# Editing a nanobody against a SufE family protein

The target is a SufE family protein from a Bacteroidia bacterium; the sequence shown may be one domain of it.

Target sequence: MQTIDEAQDGLIEEFGYLPDWLDRYQQLIDLARTLPAPPESLHRDENLIKGCQSRVWISCEEKGGALHFCVDSDAIITKGIAALLVKILDGHTPEEVAHANLYVIDRIGLKENLSPTRANGLLAMLDRIRECATSRLASHLKS

The binder is a nanobody, and residues in both chains are numbered sequentially from the first one shown.

Starting design: QVQLVESGGGLVQPGRSLRLSCAASGYDISDSIAAWYRQAPGKQRELVASIVDDEILGYADSVKGRFTISRDNGKNTVYLQMNSLKPEDTAVYYCNVGPRKYWGQGTQVTVSS

Everything said here about structure or binding comes from computer models, and none of it has been measured in a laboratory.

## Glu55→Met and Leu57→Arg

This mutant changes two residues in CDR2, the second of the nanobody's three binding loops. Predicted affinity falls, so the starting design stays the best so far. In that design, the binder's Glu55 forms a salt bridge with the target's Arg118 and a hydrogen bond to Ser115, while Leu57 rests against Tyr25. The model can't place either new side chain with confidence. A likely reason for the loss is that methionine carries no charge with which to hold Arg118, though the two mutations weren't separated.

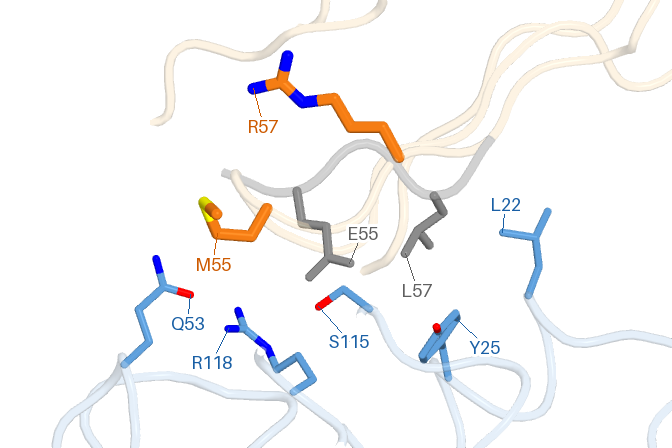
The binder's Glu55→Met and Leu57→Arg, with old side chains in gray, new ones in orange and target residues, including Tyr25, Ser115 and Arg118, in blue. Dashes in these pictures mark polar contacts in a single prediction; the description keeps to bonds found in a majority of the models.

## Val52→Leu and Glu55→Lys

Both mutations are again in CDR2, and this mutant scores far below the best design so far, which is kept. Before the change, Val52 touches the target's Ile77, and Glu55 makes its salt bridge with Arg118. Afterward, neither new side chain has a position the model trusts. Lysine puts a positive charge where a negative one had faced the positive Arg118, so repulsion probably contributes. How much Val52→Leu adds can't be told from this pair.

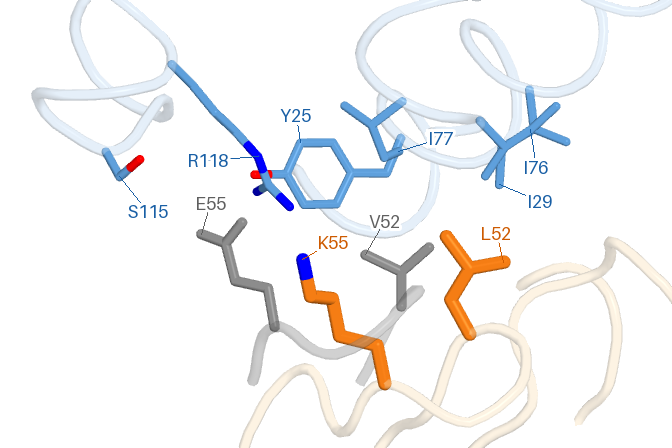
The binder's Val52→Leu and Glu55→Lys, shown near the target's Ile76, Ile77, Ser115 and Arg118.

## Ile33→Ser and Arg100→Ser

Here one mutation is in CDR1 and the other in CDR3. Together they are predicted to be very harmful, and the best design so far is unchanged. Ile33 sits against four target residues, Leu22, Tyr25, Gln26 and Ile29, and Arg100 forms a salt bridge with Asp23. Neither serine is placed confidently. Serine is small and polar, so it presumably makes a poor substitute for isoleucine on this largely greasy patch. The lost charge at position 100 may matter too.

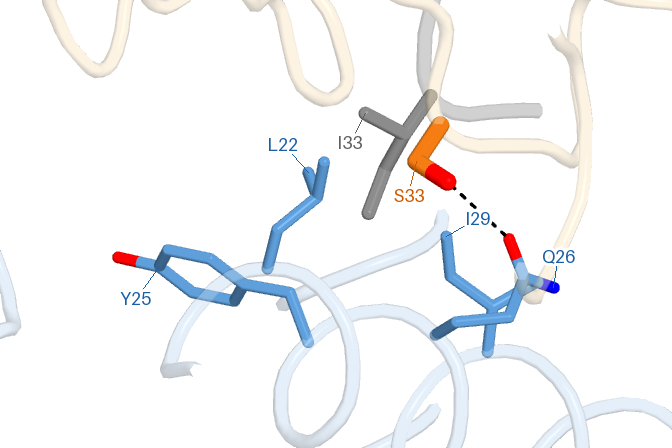
The Ile33→Ser mutation in the binder, with the target's Leu22, Tyr25, Gln26 and Ile29.

## Leu57→Met and Arg100→Glu

Predicted affinity falls a long way in this mutant, which pairs a CDR2 mutation with one in CDR3. It isn't carried forward. Leu57 had been resting on the target's Tyr25, and Arg100 had been paired with Asp23. The model is unsure where both replacements go. Methionine is still greasy, whereas glutamate reverses the charge and would bring a negative group toward the negative Asp23. That clash is the more obvious suspect, but the pair doesn't prove it.

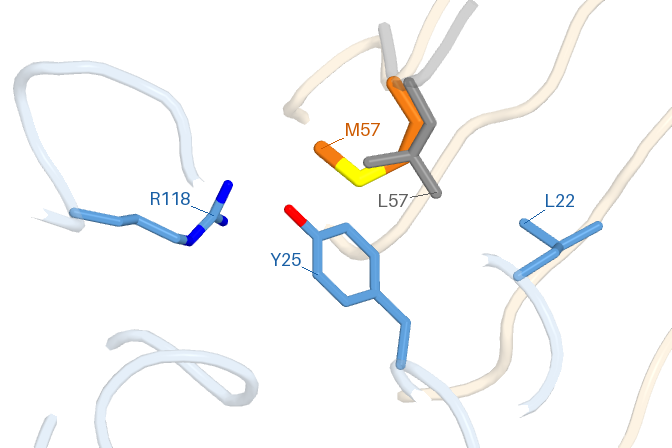
The Leu57→Met mutation in the binder, near the target's Leu22, Tyr25 and Arg118.

## Asp28→Thr and Gly58→Lys

This pair, one mutation in CDR1 and one in CDR2, is predicted to be harmless: the mutant scores about level with the best design so far, which remains in place. Neither position has a lasting contact with the target, before or after. That probably explains why a change of charge at both makes so little difference. Elsewhere, the binder's Arg100 now also lies against the target's Asp23, with no clear benefit.

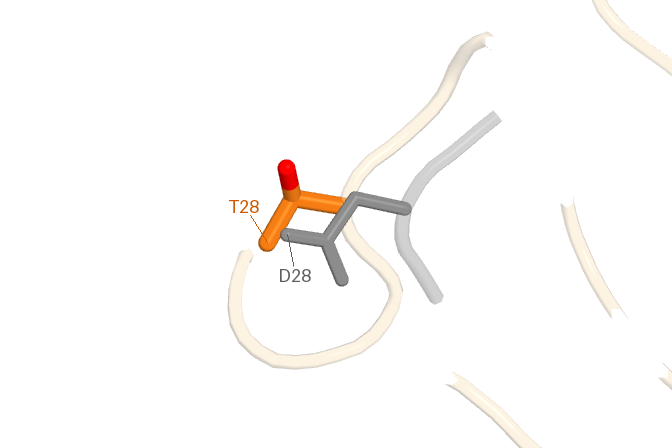
The binder's Asp28→Thr and Gly58→Lys, with no target residue close enough to be drawn.

## Asp53→Asn and Gly98→Tyr

With one mutation in CDR2 and one in CDR3, this mutant scores above the starting design and becomes the best design so far. Asn53 gives up the salt bridge that Asp53 made with the target's Arg118, and keeps only a glancing contact with Ile76. At position 98, glycine had little more than a brush with Gln26, while tyrosine lies against Leu22, Asp23 and Gln26. The binder's Pro99 loses its contact with Leu22. The large aromatic ring offers surface that glycine lacks, which may outweigh the lost salt bridge, but the two mutations were only tried together.

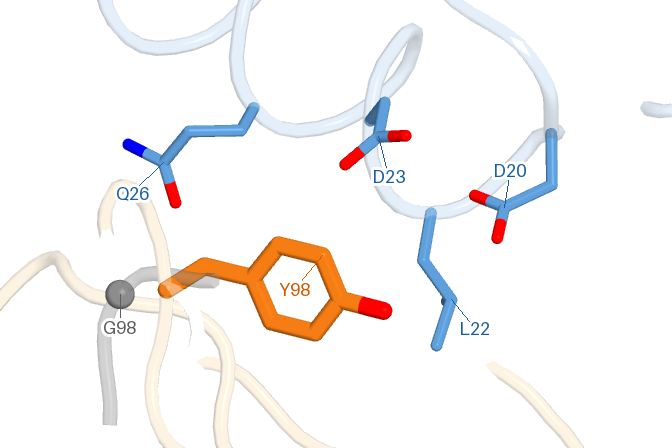
The Gly98→Tyr mutation in the binder, with the target's Asp20, Leu22, Asp23 and Gln26.

## Tyr98→Asp and Lys101→Pro

Two neighbors in CDR3 change here, and the result is predicted to be very harmful. The best design so far keeps Tyr98 and Lys101. Tyr98 had covered the target's Leu22, Asp23 and Gln26; Asp98 has only a faint contact with Gln26. Lys101 had formed a salt bridge with Asp23, and Pro101 has no lasting contact at all. The likely trouble is charge: the mutant adds a negative group and removes a positive one close to a negative target residue. The share owed to each mutation is unknown.

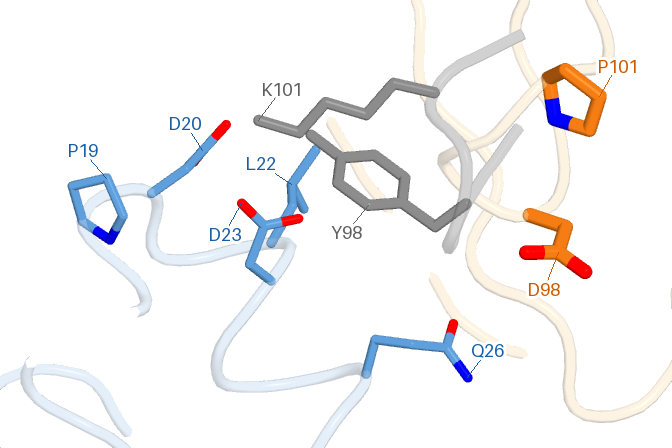
The binder's Tyr98→Asp and Lys101→Pro, near the target's Asp20, Leu22, Asp23 and Gln26.

## Ser50→Arg

A single mutation in CDR2 is enough to make predicted affinity drop steeply, and Ser50 stays. This small residue sits against the target's Leu22. The model finds no dependable position for arginine in its place. Arginine is both much larger and charged, so it probably fits badly beside a greasy leucine. Because nothing else was altered, the loss belongs to this mutation alone.

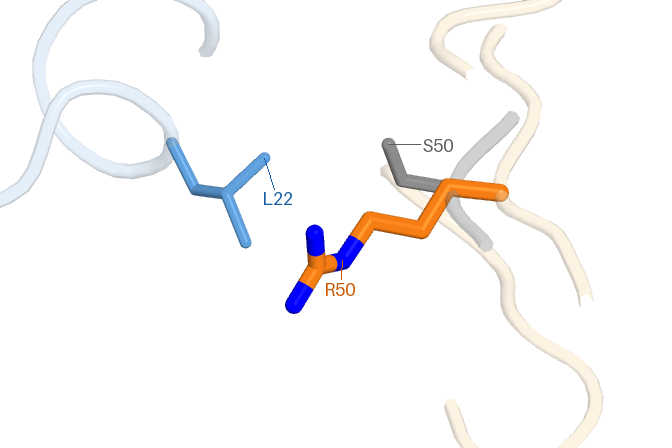
The Ser50→Arg mutation in the binder, with the target's Leu22.

## Ser32→Asn and Val52→Met

This mutant combines a CDR1 mutation with one in CDR2 and scores far below the best design so far, so neither is kept. Ser32 had no lasting contact with the target. Val52, in the current best, touches three isoleucines: Ile29, Ile76 and Ile77. Both new side chains are placed without confidence. Methionine is as greasy as valine, so polarity doesn't account for the result at position 52, and the contacts don't show which mutation does the damage.

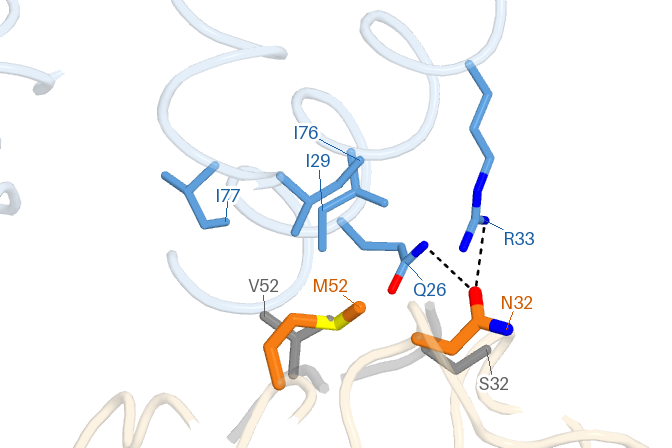
The binder's Ser32→Asn and Val52→Met, with the target's Gln26, Ile29, Ile76 and Ile77 among the residues drawn.

## Asp31→Asn

Changing this CDR1 residue is predicted to be harmless, with the mutant about equal to the best design so far. Asp31 is retained. Its contact with the target is a hydrogen bond from its backbone to Arg33, and Asn31 makes the same one. The mutation changes only the side chain, which likely explains why so little happens. A negative charge near a positive target residue isn't always doing work.

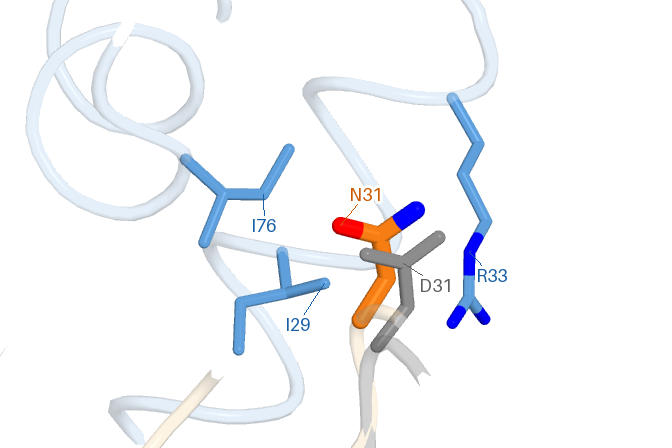
The Asp31→Asn mutation in the binder, near the target's Ile29, Arg33 and Ile76.

## Val52→Tyr and Tyr98→Val

One mutation puts a tyrosine into CDR2, and the other takes one out of CDR3. Predicted affinity rises, and this mutant becomes the best design so far. Tyr52 still touches the target's Ile29 and Ile76, loses Ile77, and gains a hydrogen bond to Arg33. Val98 has no lasting contact, although Tyr98 had three. Nearby, the binder's Glu55 now touches Ile76, Pro99 touches Leu22, and the backbone of Leu57 bonds to Arg118. Tyrosine can be greasy and polar at once, which may suit the mix at position 52, but the pair leaves the credit unassigned.

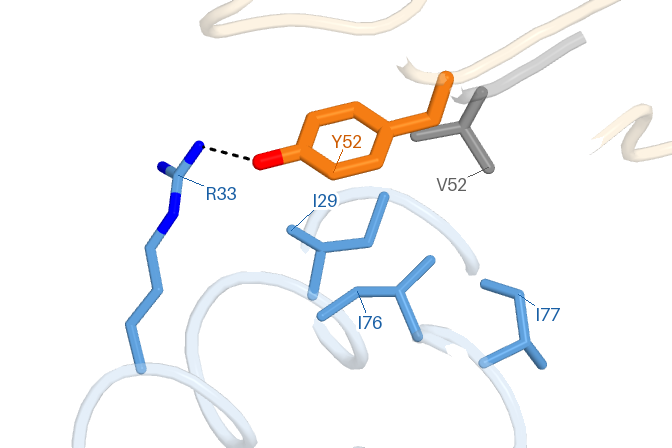
The Val52→Tyr mutation in the binder, with the target's Ile29, Arg33, Ile76 and Ile77.

## Ile33→Asn and Tyr52→Glu

This mutant places polar residues at two contact points, in CDR1 and CDR2, and is predicted to be far worse than the best design so far, which stands. Ile33 had been resting on the target's Leu22, Tyr25, Gln26 and Ile29. Tyr52 had been touching Ile29 and Ile76 while bonding to Arg33. Neither replacement gets a reliable position. Asparagine and glutamate are probably too polar for these greasy surroundings, though the mutant can't say which does more harm.

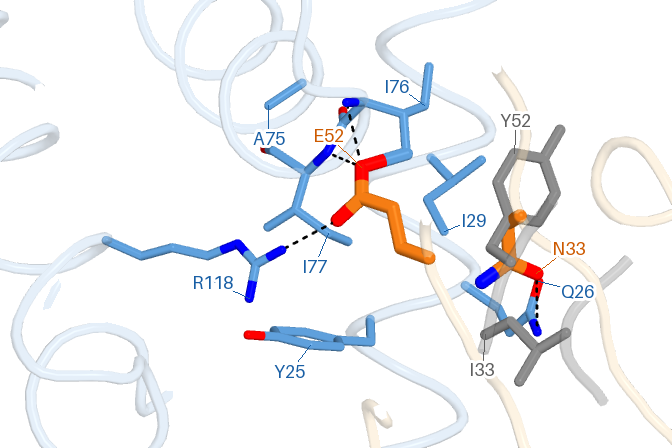
The binder's Ile33→Asn and Tyr52→Glu, with target residues including Tyr25, Ile29, Arg33's neighbor Ile76 and Arg118.

## Val98→Asp

On its own, this CDR3 mutation lowers predicted affinity, and valine is kept. The contacts don't explain the loss. Neither Val98 nor Asp98 has a lasting contact with the target, and the binder's Tyr37 even gains a hydrogen bond to Asp20 and a contact with Leu22. One possibility is that an added negative charge is unwelcome in a region where the target has Asp20 and Asp23.

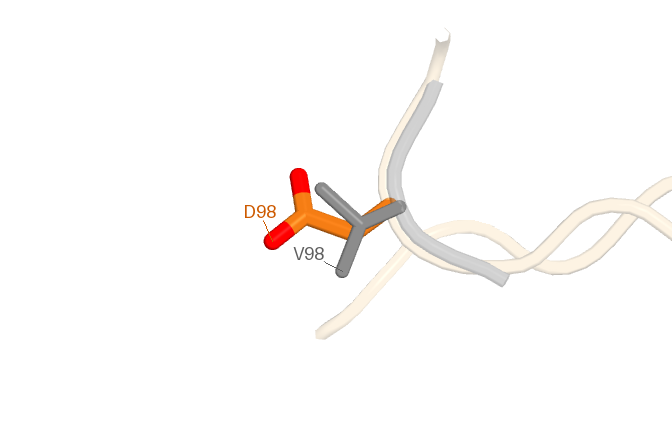
The Val98→Asp mutation in the binder, with no target residue close enough to be drawn.

## Tyr52→Trp and Leu57→Phe

Two larger aromatic residues enter CDR2, and the mutant scores far below the best design so far. Neither is carried forward. Trp52 still touches the target's Ile29 and Ile76 but loses the hydrogen bond to Arg33. Phe57 touches Tyr25, Ile77 and Arg118, yet the backbone bond from position 57 to Arg118 is gone. The binder's Glu55 also loses its contacts with Ala75, Ile76 and Ile77, while Ser32 and Ile33 gain hydrogen bonds to Gln26. The lost polar contacts may outweigh the gains, but the two mutations can't be told apart.

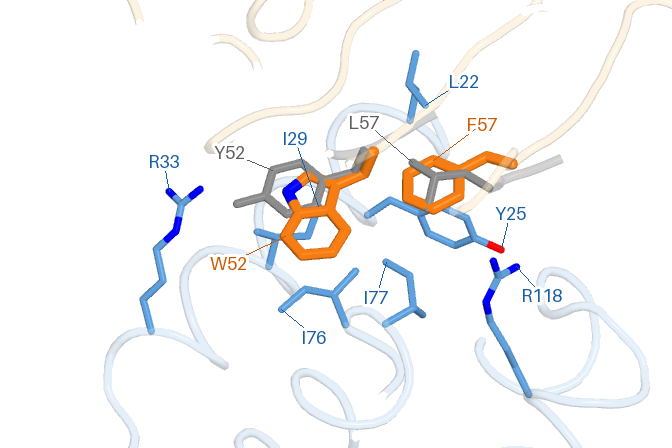
The binder's Tyr52→Trp and Leu57→Phe, with target residues including Tyr25, Ile29, Arg33, Ile76 and Arg118.

## Pro99→His

This lone CDR3 mutation is predicted to be helpful, and the mutant becomes the best design so far. Pro99 had touched the target's Leu22 and Asp23; His99 lies against Gln26 instead. The backbones of the binder's Asp31 and Ile33 now bond to Gln26 as well, and Val98 gains contact with Leu22. There are costs: Asp31 lets go of Arg33, and Glu55 loses its salt bridge with Arg118. Histidine's polar ring may simply suit the polar Gln26 better than proline does.

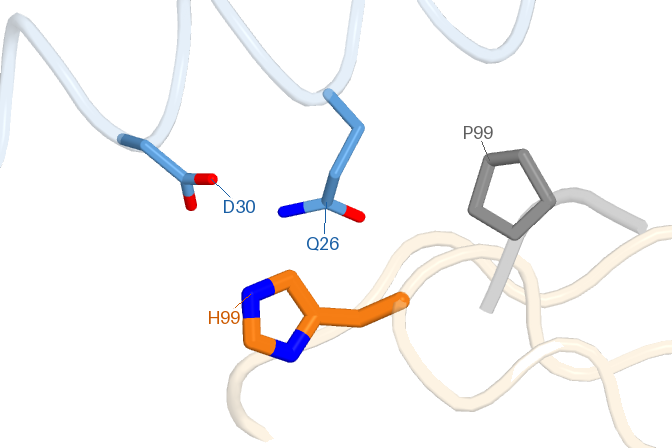
The Pro99→His mutation, with the old binder laid onto the new pose, beside the target's Gln26 and Asp30.

## Arg100→His

The next CDR3 position gives a mutant that scores about the same as the best design so far, so Arg100 remains. In the starting design this arginine was paired with the target's Asp23, but in the current one it has no lasting contact, and neither does His100. With nothing to lose at the interface, the mutation is presumably close to neutral for that reason.

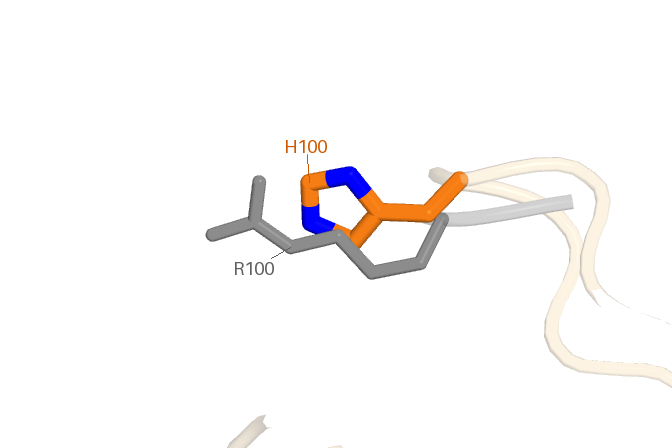
The Arg100→His mutation in the binder, with no target residue close enough to be drawn.

## Tyr52→Val

Returning position 52 to its original valine, with nothing else changed, makes predicted affinity fall sharply. Tyr52 is kept. Val52 touches the target's Ile29, Ile76 and Ile77, but it can't replace the hydrogen bond to Arg33. The binder's Glu55 recovers its salt bridge with Arg118, and the mutant still does far worse. The missing polar contact is a reasonable explanation, alongside valine's smaller size.

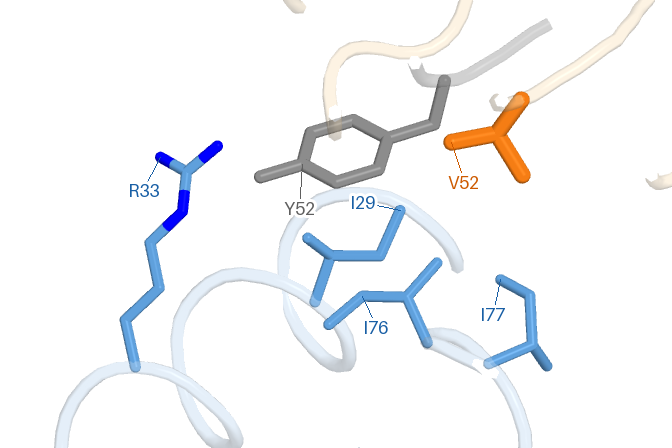
The Tyr52→Val mutation in the binder, with the target's Ile29, Arg33, Ile76 and Ile77.

## The final design

The best design overall is the Pro99→His mutant. It differs from the start by Val52→Tyr, Asp53→Asn, Gly98→Val and Pro99→His, and its predicted affinity is far higher. The model has moderate confidence in its interface.

Final design: QVQLVESGGGLVQPGRSLRLSCAASGYDISDSIAAWYRQAPGKQRELVASIYNDEILGYADSVKGRFTISRDNGKNTVYLQMNSLKPEDTAVYYCNVVHRKYWGQGTQVTVSS

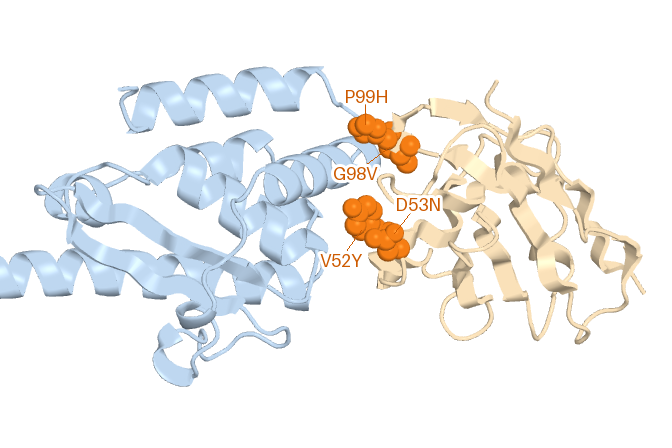
The whole final complex, with the target in pale blue, the binder in pale orange and the side chains that differ from the start as orange spheres.

## What this target wants from a binder

The predictions favor a binder that covers the greasy patch around the target's Leu22, Tyr25, Ile29 and Ile76 while also serving the polar residues among them, Gln26 and Arg33.

Position 52 teaches the most. Tyrosine, which is both aromatic and polar, is favored there. Valine in its place is much worse in the final background, and the mutants with leucine, methionine, tryptophan or glutamate all lose heavily, though each of those carried a second mutation. Greasiness or size alone doesn't seem to be enough.

Position 33 appears to need a greasy side chain such as isoleucine, since both mutants with a polar one do far worse, again in pairs. Position 50 should stay small, and arginine is clearly disfavored there. Leucine is the safest choice at position 57, and glutamate at 55, but neither was tested alone.

In CDR3, histidine is favored at position 99. At position 98, tyrosine and valine both appear in improved mutants, while aspartate lowers the prediction even by itself. Extra negative charge near the target's Asp20 and Asp23 is best avoided.

A salt bridge isn't automatically worth protecting. The final design has lost those to Asp23 and Arg118 that the start had, and is still predicted to bind far better. Positions without a steady contact, such as 28, 58 and, in the later design, 100, tolerate the changes tried, which leaves them free for other needs. Position 98 is the caution: a residue can seem to touch nothing and still matter.